The target was a bacterial type 2 mannose-6-phosphate isomerase, possibly just one domain of it, and the binder was a nanobody.

Target sequence: MPKIENKPWGTFENILDETYCKVKRIIIKPGERPSYQYHYKRSEHWIIVSGSAKVTLEGEEKEFSVGDYIYIPLKAKHRVENIGKNDLIFIEIQTGQYFGEDDIVRVSNDYV

Starting nanobody: QVQLVESGGGLVQAGGSLRLSCAASGSISSMFNIGWYRQAPGKQRELVAVILRAGITDYADSVEGRSTISSDNAKNTVYLQLSSLKPEDTAVYYCNALKKAGEDSDDYYEYWGQGTQVTVSS

Predicted structure:
Amino acid sequence: MPKIENKPWGTFENILDETYCKVKRIIIKPGERPSYQYHYKRSEHWIIVSGSAKVTLEGEEKEFSVGDYIYIPLKAKHRVENIGKNDLIFIEIQTGQYFGEDDIVRVSNDYV
Amino acid sequence: QVQLVESGGGLVQAGGSLRLSCAASGSISSMFNIGWYRQAPGKQRELVAVILRAGITDYADSVEGRSTISSDNAKNTVYLQLSSLKPEDTAVYYCNALKKAGEDSDDYYEYWGQGTQVTVSS
Repeated sequence: MPKIENKPWGTFENILDETYCKVKRIIIKPGERPSYQYHYKRSEHWIIVSGSAKVTLEGEEKEFSVGDYIYIPLKAKHRVENIGKNDLIFIEIQTGQYFGEDDIVRVSNDYV
Repeated sequence: QVQLVESGGGLVQAGGSLRLSCAASGSISSMFNIGWYRQAPGKQRELVAVILRAGITDYADSVEGRSTISSDNAKNTVYLQLSSLKPEDTAVYYCNALKKAGEDSDDYYEYWGQGTQVTVSS
């Protein structure tokens, strides 16, 4: 069964979990944002499917809407924030050597 | 449940050194992303140094070249050596570690120590 993981900022769910690829659906509540983070062994490909996002990538902020694509390279510091009044939903495709949560370095987090 | 207890903080003159210790009540070999954060008054808690899987270490830019993180698994202790200390390094330093919430989960439990004050005088 797919398992939804609850976080203070929203939820994520693993849709596909294979050796060649991991796919997540991520839902972020209005005004919330996950940790500012990077990872060594995977890249991420995001497609916004509902809502409005502000993405910080290596300190540079840009806004994205439905249908927009964001590429997160290896070791790039990144954060997504829901800047809208409804849930932000995006699909995250992970590619690379390793997809474990122990590859994530969290630079800062609102929820300590 | 894991408890983390920091020690080694204090008052030090600029240019000085300190070694911070984080003692864990459980095995640190079952934990991951063991590291140190710091928080200055009015600032967000930020990464200082972390030990990742396979012994990979990483450091914040502000302390790179003047800090070393290490662990002693037999003592369940993680160390942060800080040198060439600056007044900007004044903060409460926190030990942090993660433990996977379940075998099939991408979630984790997060553990923080109570913090140790480092004050760097000019």

Residues were numbered sequentially along each chain, not by an antibody scheme. The site on the target included a strand running from Val105 to Ser108, an acidic loop carrying Glu101 and Asp102, the rings of Tyr38 and Tyr40, and a charged region with Glu5 and several lysines. All the structures and binding outcomes described here came from computation, not measurement.

The first candidate changed the binder's aspartate 106 to serine. This CDR3 aspartate had formed salt bridges with the target's Lys22 and Lys24, hydrogen-bonded to Asn14, and rested against Phe12 and the similarly charged Glu101. The substitution was predicted to weaken binding. No reliable bound structure emerged, but a small, neutral serine probably could not replace the carboxylate's attraction to the lysines.

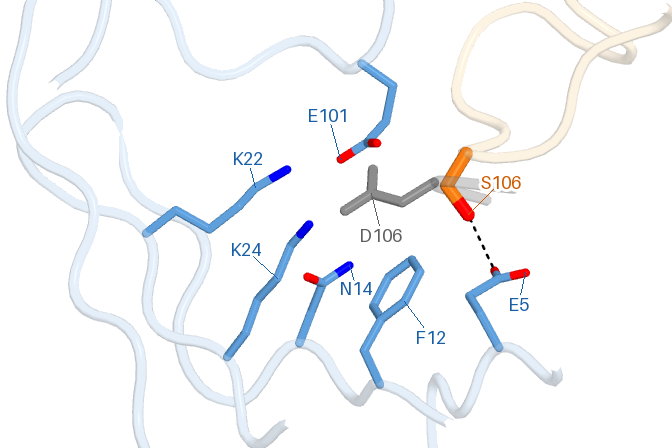
Aspartate 106 to serine, with the old side chain in gray, the new one in orange, and target residues including Asn14, Lys22 and Lys24 in blue. The close-ups each come from a single predicted structure, whose polar contacts are dashed; the discussion ignores those that don't recur across predictions.

Again from the starting design, the next candidate took arginine 53 to serine in CDR2. The arginine had lain against target Tyr98 and paired with Asp102, although near the positive Lys41. This was expected to hurt. The new contacts were uncertain, and the likely cost was the long, positive side chain that had reached the acidic loop.

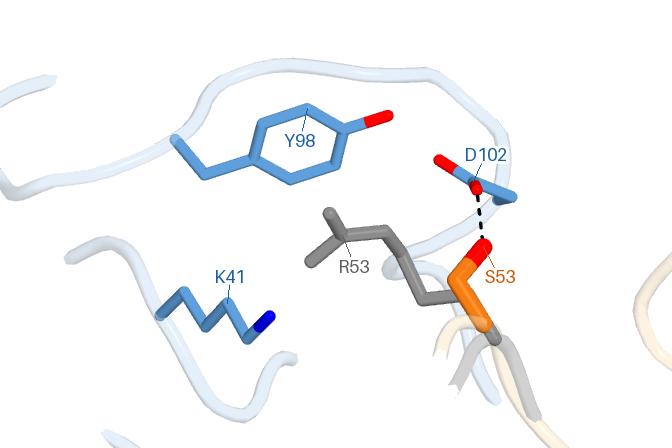
Arginine 53 to serine, beside target Lys41, Tyr98 and Asp102.

Three CDR3 substitutions then came together: leucine 98 to glutamate, serine 105 to asparagine and tyrosine 108 to glutamine. The leucine had grazed target Arg106, the serine had hydrogen-bonded to Glu5, and the tyrosine had both leaned on Arg106 and hydrogen-bonded to it. The candidate was expected to be a weaker binder than the start. Its placement was unclear, and no single substitution could be blamed.

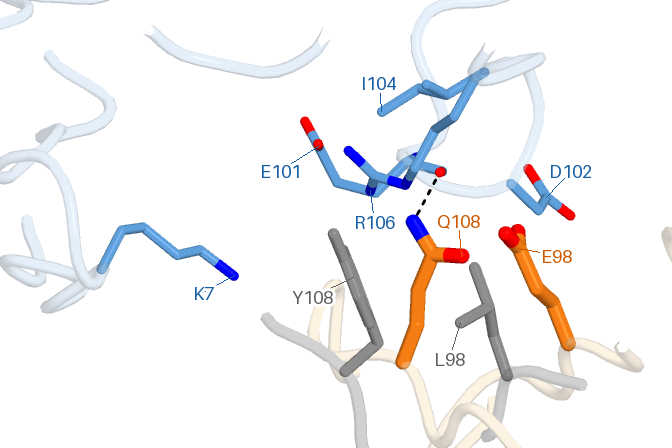
Tyrosine 108 to glutamine and leucine 98 to glutamate, near target Lys7, Asp102 and Arg106.

Another candidate combined phenylalanine 32 to histidine and asparagine 33 to lysine in CDR1 with aspartate 107 to histidine in CDR3. Both CDR1 residues had touched target Asp102, the asparagine also hydrogen-bonding to the Ile104 backbone, while the aspartate had paired with Lys7. The set was predicted to be strongly deleterious. It gave no dependable model, but adding positive charge near the acidic loop apparently did not make up for what was disturbed.

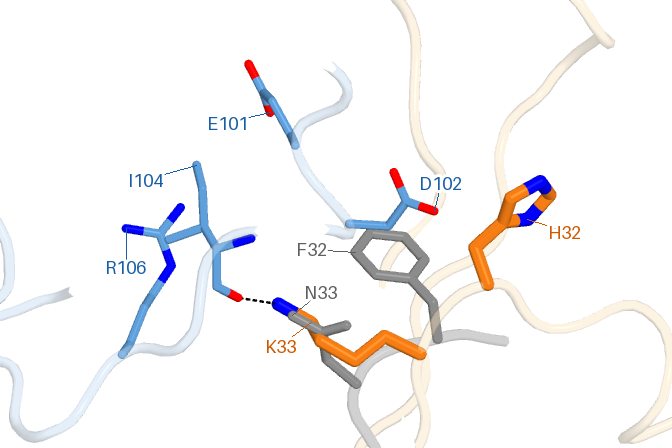
Asparagine 33 to lysine and phenylalanine 32 to histidine, with target Glu101, Asp102 and Ile104.

Next came asparagine 33 to arginine, arginine 53 to isoleucine and leucine 98 to phenylalanine. The first two positions had met target Asp102, and the third had only brushed Arg106. Binding was predicted to weaken greatly, and the nanobody could not be placed with confidence. Isoleucine could not keep the salt bridge to Asp102, and the two enlarged side chains may have added crowding.

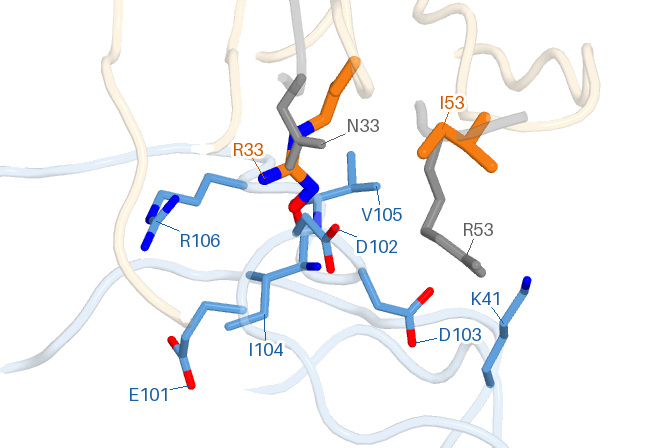
Asparagine 33 to arginine and arginine 53 to isoleucine, around target Lys41, Asp102 and Ile104.

An aromatic stretch was tried in CDR3: aspartate 106 to tyrosine, aspartate 107 to phenylalanine and tyrosine 108 to tryptophan. The aspartates had paired with target Lys22, Lys24 and Lys7, and the tyrosine had met Arg106. The result was expected to be a much weaker binder. Its contacts were unresolved, though three large, uncharged rings plausibly made a poor match for so charged a surface.

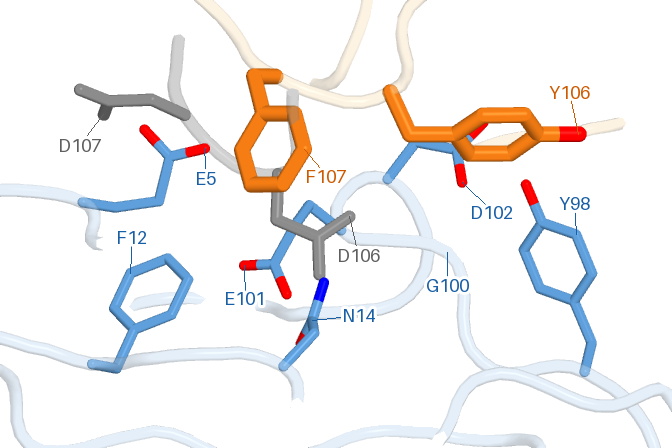
Aspartate 106 to tyrosine and aspartate 107 to phenylalanine, overlaid on the earlier pose near target Glu5, Phe12 and Glu101.

The following candidate took phenylalanine 32 to tyrosine, asparagine 33 to arginine and aspartate 106 to threonine. The CDR1 pair had sat against target Asp102, and the aspartate had engaged Asn14, Lys22 and Lys24. This combination was expected to hurt badly, and no trustworthy complex resulted. Losing the aspartate's charge may have contributed, as with serine earlier, but the CDR1 effects could not be separated out.

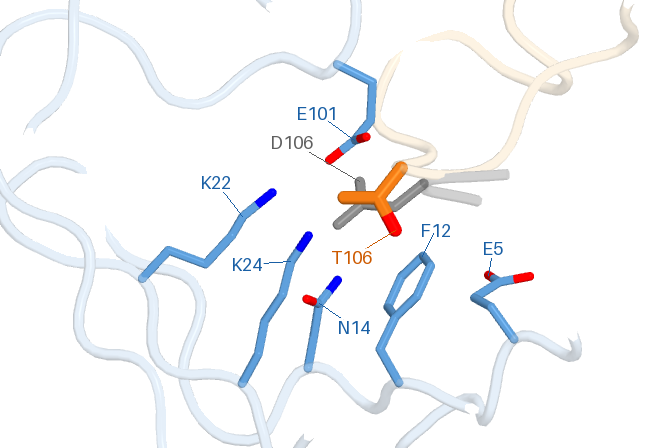
Aspartate 106 to threonine, overlaid on the earlier pose beside target Asn14, Lys22 and Lys24.

Tyrosine 108 to tryptophan was then tested alone, replacing the ring and hydrogen bond that the binder had offered target Arg106. It was predicted to weaken binding sharply. With no settled structure to inspect, one reasonable inference was that the larger indole ring did not fit the available space.

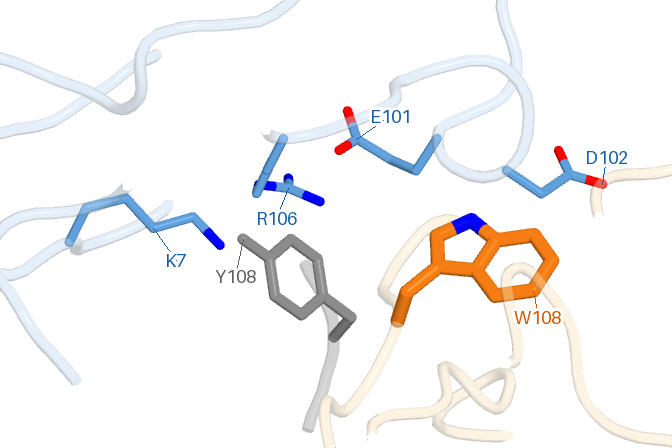
Tyrosine 108 to tryptophan, among target Lys7, Glu101, Asp102 and Arg106.

Arginine 53 to tyrosine, leucine 98 to aspartate and aspartate 107 to leucine followed. The original arginine and aspartate had formed salt bridges with target Asp102 and Lys7, respectively, while the leucine had lightly touched Arg106. Together the substitutions were predicted to be highly deleterious. The binding geometry remained undetermined, but removing complementary charges from both CDR2 and CDR3 was a plausible cause.

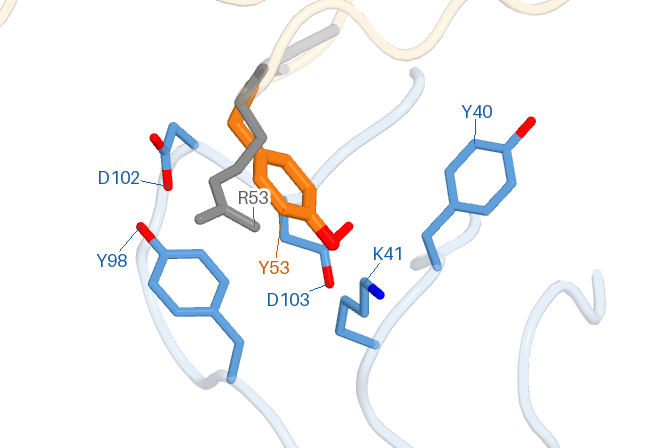
Arginine 53 to tyrosine, near target Lys41, Tyr98 and Asp102.

A related candidate joined arginine 53 to tyrosine with leucine 98 to histidine and aspartate 106 to serine. These positions had faced, in turn, target Asp102, the edge of Arg106, and Lys22 and Lys24. It was expected to be a far weaker binder and yielded no convincing arrangement, perhaps again because salt bridges were removed. The starting nanobody was still the best design so far.

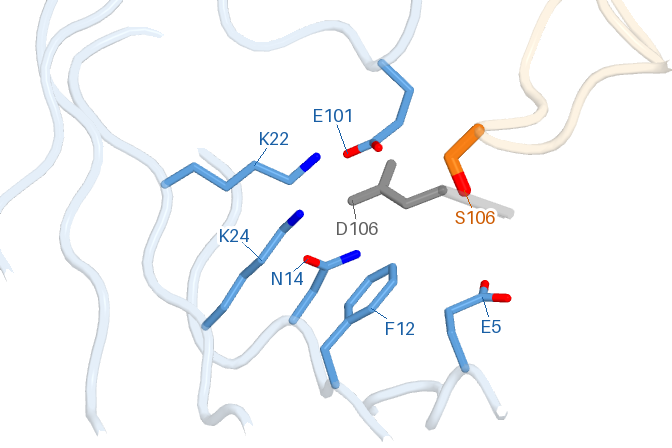
Aspartate 106 to serine, with target Phe12, Asn14, Lys22 and Lys24.

In CDR2, the next substitution was aspartate 58 to serine. The aspartate had lain against target Tyr38 and Tyr40 and hydrogen-bonded to both. The change was predicted to strengthen binding, and it was carried forward. Serine kept those hydrogen bonds and nestled against Tyr40 and Val105. Elsewhere, binder Asp61 gained a salt bridge to target Lys77 and binder Gln44 a hydrogen bond to the Asn109 backbone, while binder Arg53 left Tyr98. A small hydroxyl probably satisfied the tyrosines without the cost of partly burying a charge.

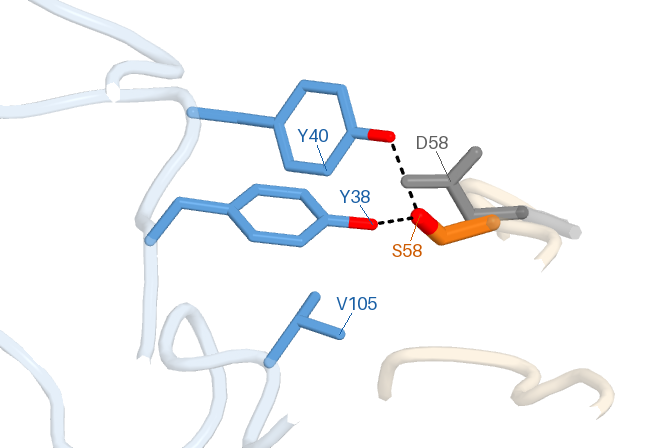
Aspartate 58 to serine, against target Tyr38, Tyr40 and Val105.

On that background came leucine 52 to phenylalanine, threonine 57 to serine and tyrosine 108 to phenylalanine. The CDR2 leucine had fitted against target Tyr40, Asp103 and Val105, the threonine had skimmed Tyr40, and the tyrosine had hydrogen-bonded to Arg106. The trio was expected to hurt severely. No new contacts could be trusted, leaving crowding at position 52 and the missing hydroxyl at 108 as possible explanations.

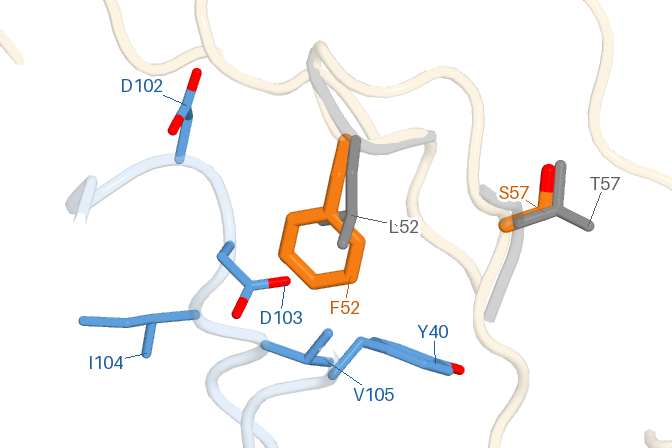
Leucine 52 to phenylalanine and threonine 57 to serine, overlaid on the earlier pose by target Tyr40, Asp103 and Val105.

Another candidate changed isoleucine 34 to methionine, arginine 53 to serine and serine 58 back to aspartate. The CDR1 isoleucine had made no lasting contact, the arginine had paired with target Asp102, and the serine had bonded to Tyr38 and Tyr40. Binding was predicted to weaken greatly. The new Ser53 offered Asp102 only a hydrogen bond, the restored Asp58 kept its hydrogen bonds without the close packing, and binder Asp61 lost target Lys77. Both positions probably contributed, given their earlier single substitutions, while the methionine's role was unknown.

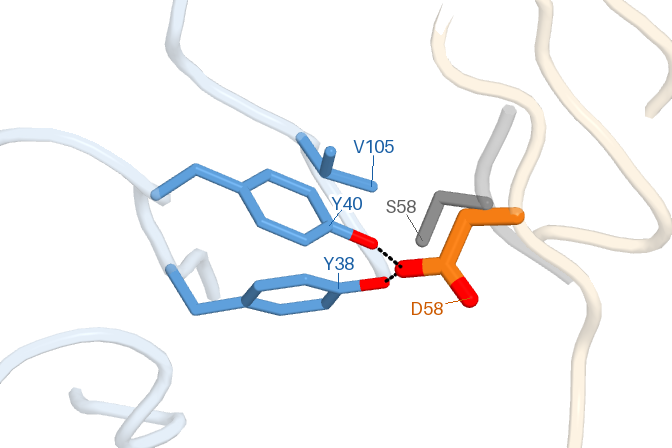
Serine 58 to aspartate, beside target Tyr38, Tyr40 and Val105.

Tyrosine 108 to histidine put a smaller ring where the binder had leaned on and hydrogen-bonded to target Arg106. The substitution was predicted to be neutral and was not kept. Histidine preserved the hydrogen bond without the packing, suggesting that a polar contact mattered more here than a broad ring surface.

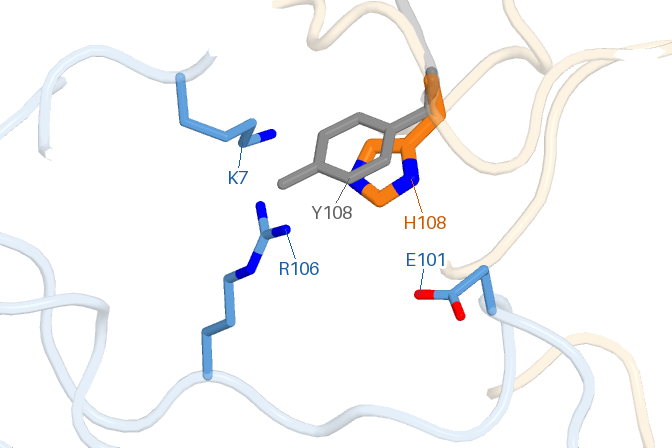
Tyrosine 108 to histidine, near target Lys7, Glu101 and Arg106.

Then came leucine 52 to glutamate, at the CDR2 position bordered by target Tyr40, Asp103 and Val105. This candidate was expected to be a much weaker binder than the best design so far. Its position on the target was uncertain, but a carboxylate would likely be poorly accommodated between hydrophobic surface and another acid.

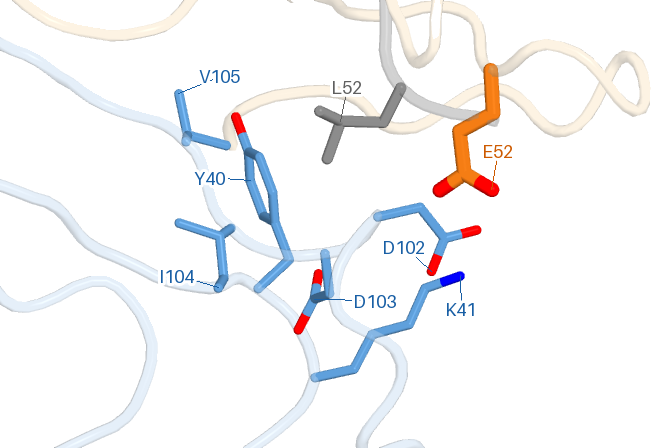
Leucine 52 to glutamate, among target Tyr40, Asp103 and Val105.

Tyrosine 108 to glutamate exchanged the binder's ring against target Arg106 for a negative charge. Binding was predicted to stay about the same, so the tyrosine remained. Glutamate formed salt bridges with target Lys7 and Arg106, which apparently just compensated for the lost packing.

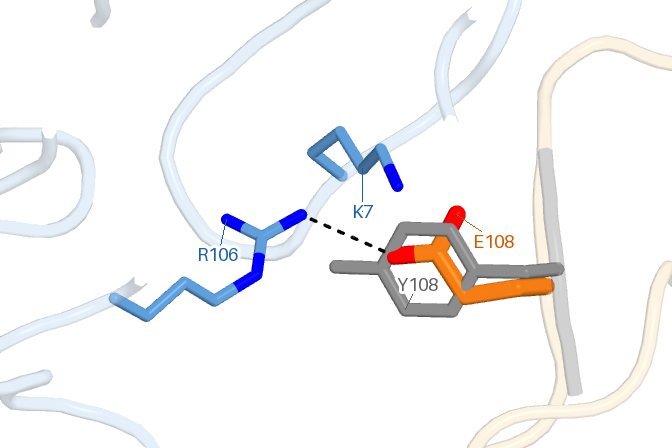
Tyrosine 108 to glutamate, with target Lys7 and Arg106.

One position away, aspartate 107 to arginine reversed a binder charge that had paired with target Lys7 while lying close to Glu5. The reversal was predicted to be strongly deleterious. Arginine did form a salt bridge with Glu5, but it gave up Lys7 and approached the positive Lys3. Binder Leu47 gained contact with target Val105, whereas binder Asn33 and Gln44 lost contacts with Asp102 and Asn109. The target's lysines seemed to matter more here than its glutamate.

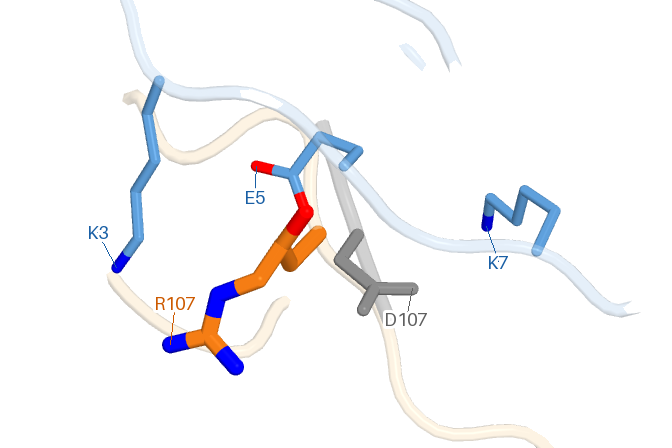
Aspartate 107 to arginine, beside target Lys3, Glu5 and Lys7.

Lysine 100 to phenylalanine altered a CDR3 residue that had no consistent contact with the target. It was expected to help, and this candidate became the best design so far. The ring lay against target Glu101 and Asp102, and binder Leu47 reached Val105, although binder Asn33 lost its packing on Asp102 and binder Asp106 neared the like-charged Glu5. Even acidic residues have nonpolar carbon surfaces, and covering them probably supplied the gain.

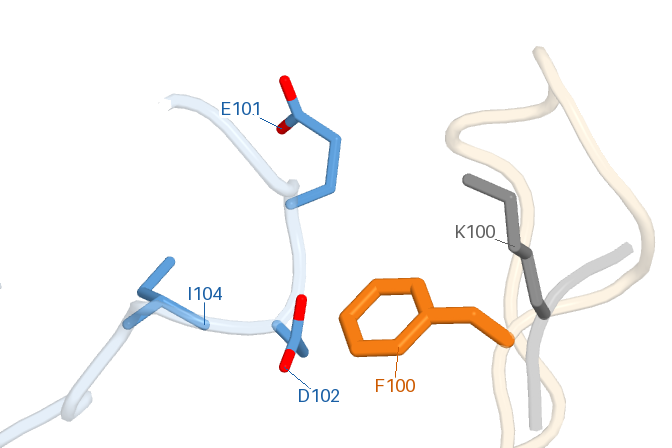
Lysine 100 to phenylalanine, near target Glu101, Asp102 and Ile104.

To that design were added valine 50 to isoleucine and alanine 54 to serine in CDR2, along with tyrosine 108 to glutamate. The valine had touched target Val105, the alanine had barely reached Lys41, and the tyrosine had hydrogen-bonded to Arg106. The combination was predicted to be beneficial, and all three were kept. Isoleucine stayed on Val105, serine made no stable contact, and glutamate formed a salt bridge with Arg106. Meanwhile, binder Phe32, Asn33 and Ser58 lost contacts with target Asp102, Ile104 and Val105, respectively. The contacts did not clearly explain the gain, and no one substitution could take the credit.

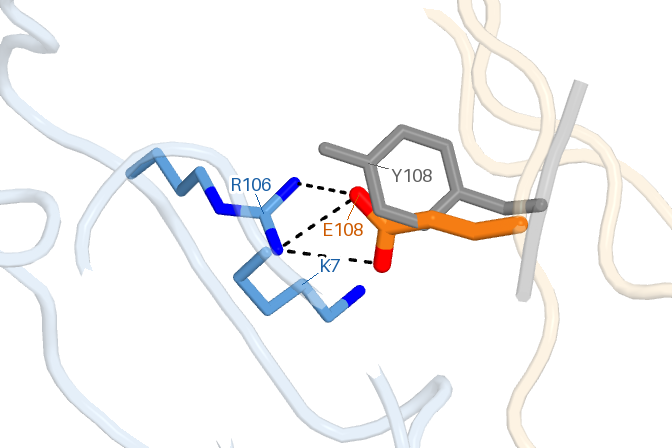
Tyrosine 108 to glutamate, alongside target Lys7 and Arg106.

That candidate was the best overall and was expected to be a far stronger binder than the start. It carried valine 50 to isoleucine, alanine 54 to serine, aspartate 58 to serine, lysine 100 to phenylalanine and tyrosine 108 to glutamate.

Final nanobody: QVQLVESGGGLVQAGGSLRLSCAASGSISSMFNIGWYRQAPGKQRELVAIILRSGITSYADSVEGRSTISSDNAKNTVYLQLSSLKPEDTAVYYCNALKFAGEDSDDEYEYWGQGTQVTVSS

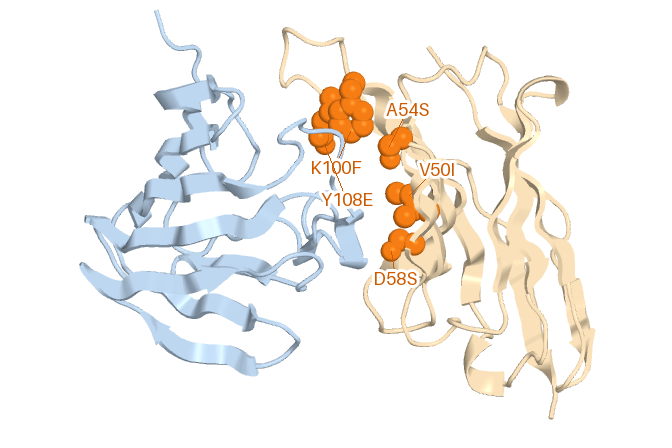
The whole final complex, with the target in pale blue, the binder in pale orange, and side chains that differed from the start as orange spheres.

Taken together, the predictions favored a binder that held the target's strand through framework Tyr37, Gln44 and Leu47, none of which was varied, and covered target Val105 with aliphatic side chains at 50 and 52. They favored a small hydroxyl at 58 for the target's tyrosines, with arginine at 53 and an aromatic ring at 100 for the acidic loop. In CDR3 they preferred aspartates at 106 and 107, although in the final model the former had no lysine partner, keeping its bond to target Asn14, and the latter paired with Lys3. Position 108 accepted tyrosine, histidine or glutamate as a polar partner for target Arg106. The predictions argued against tryptophan at 108, an acid at 52, a positive charge at 107, and trading the charged side chains at 53 or 106 for serine.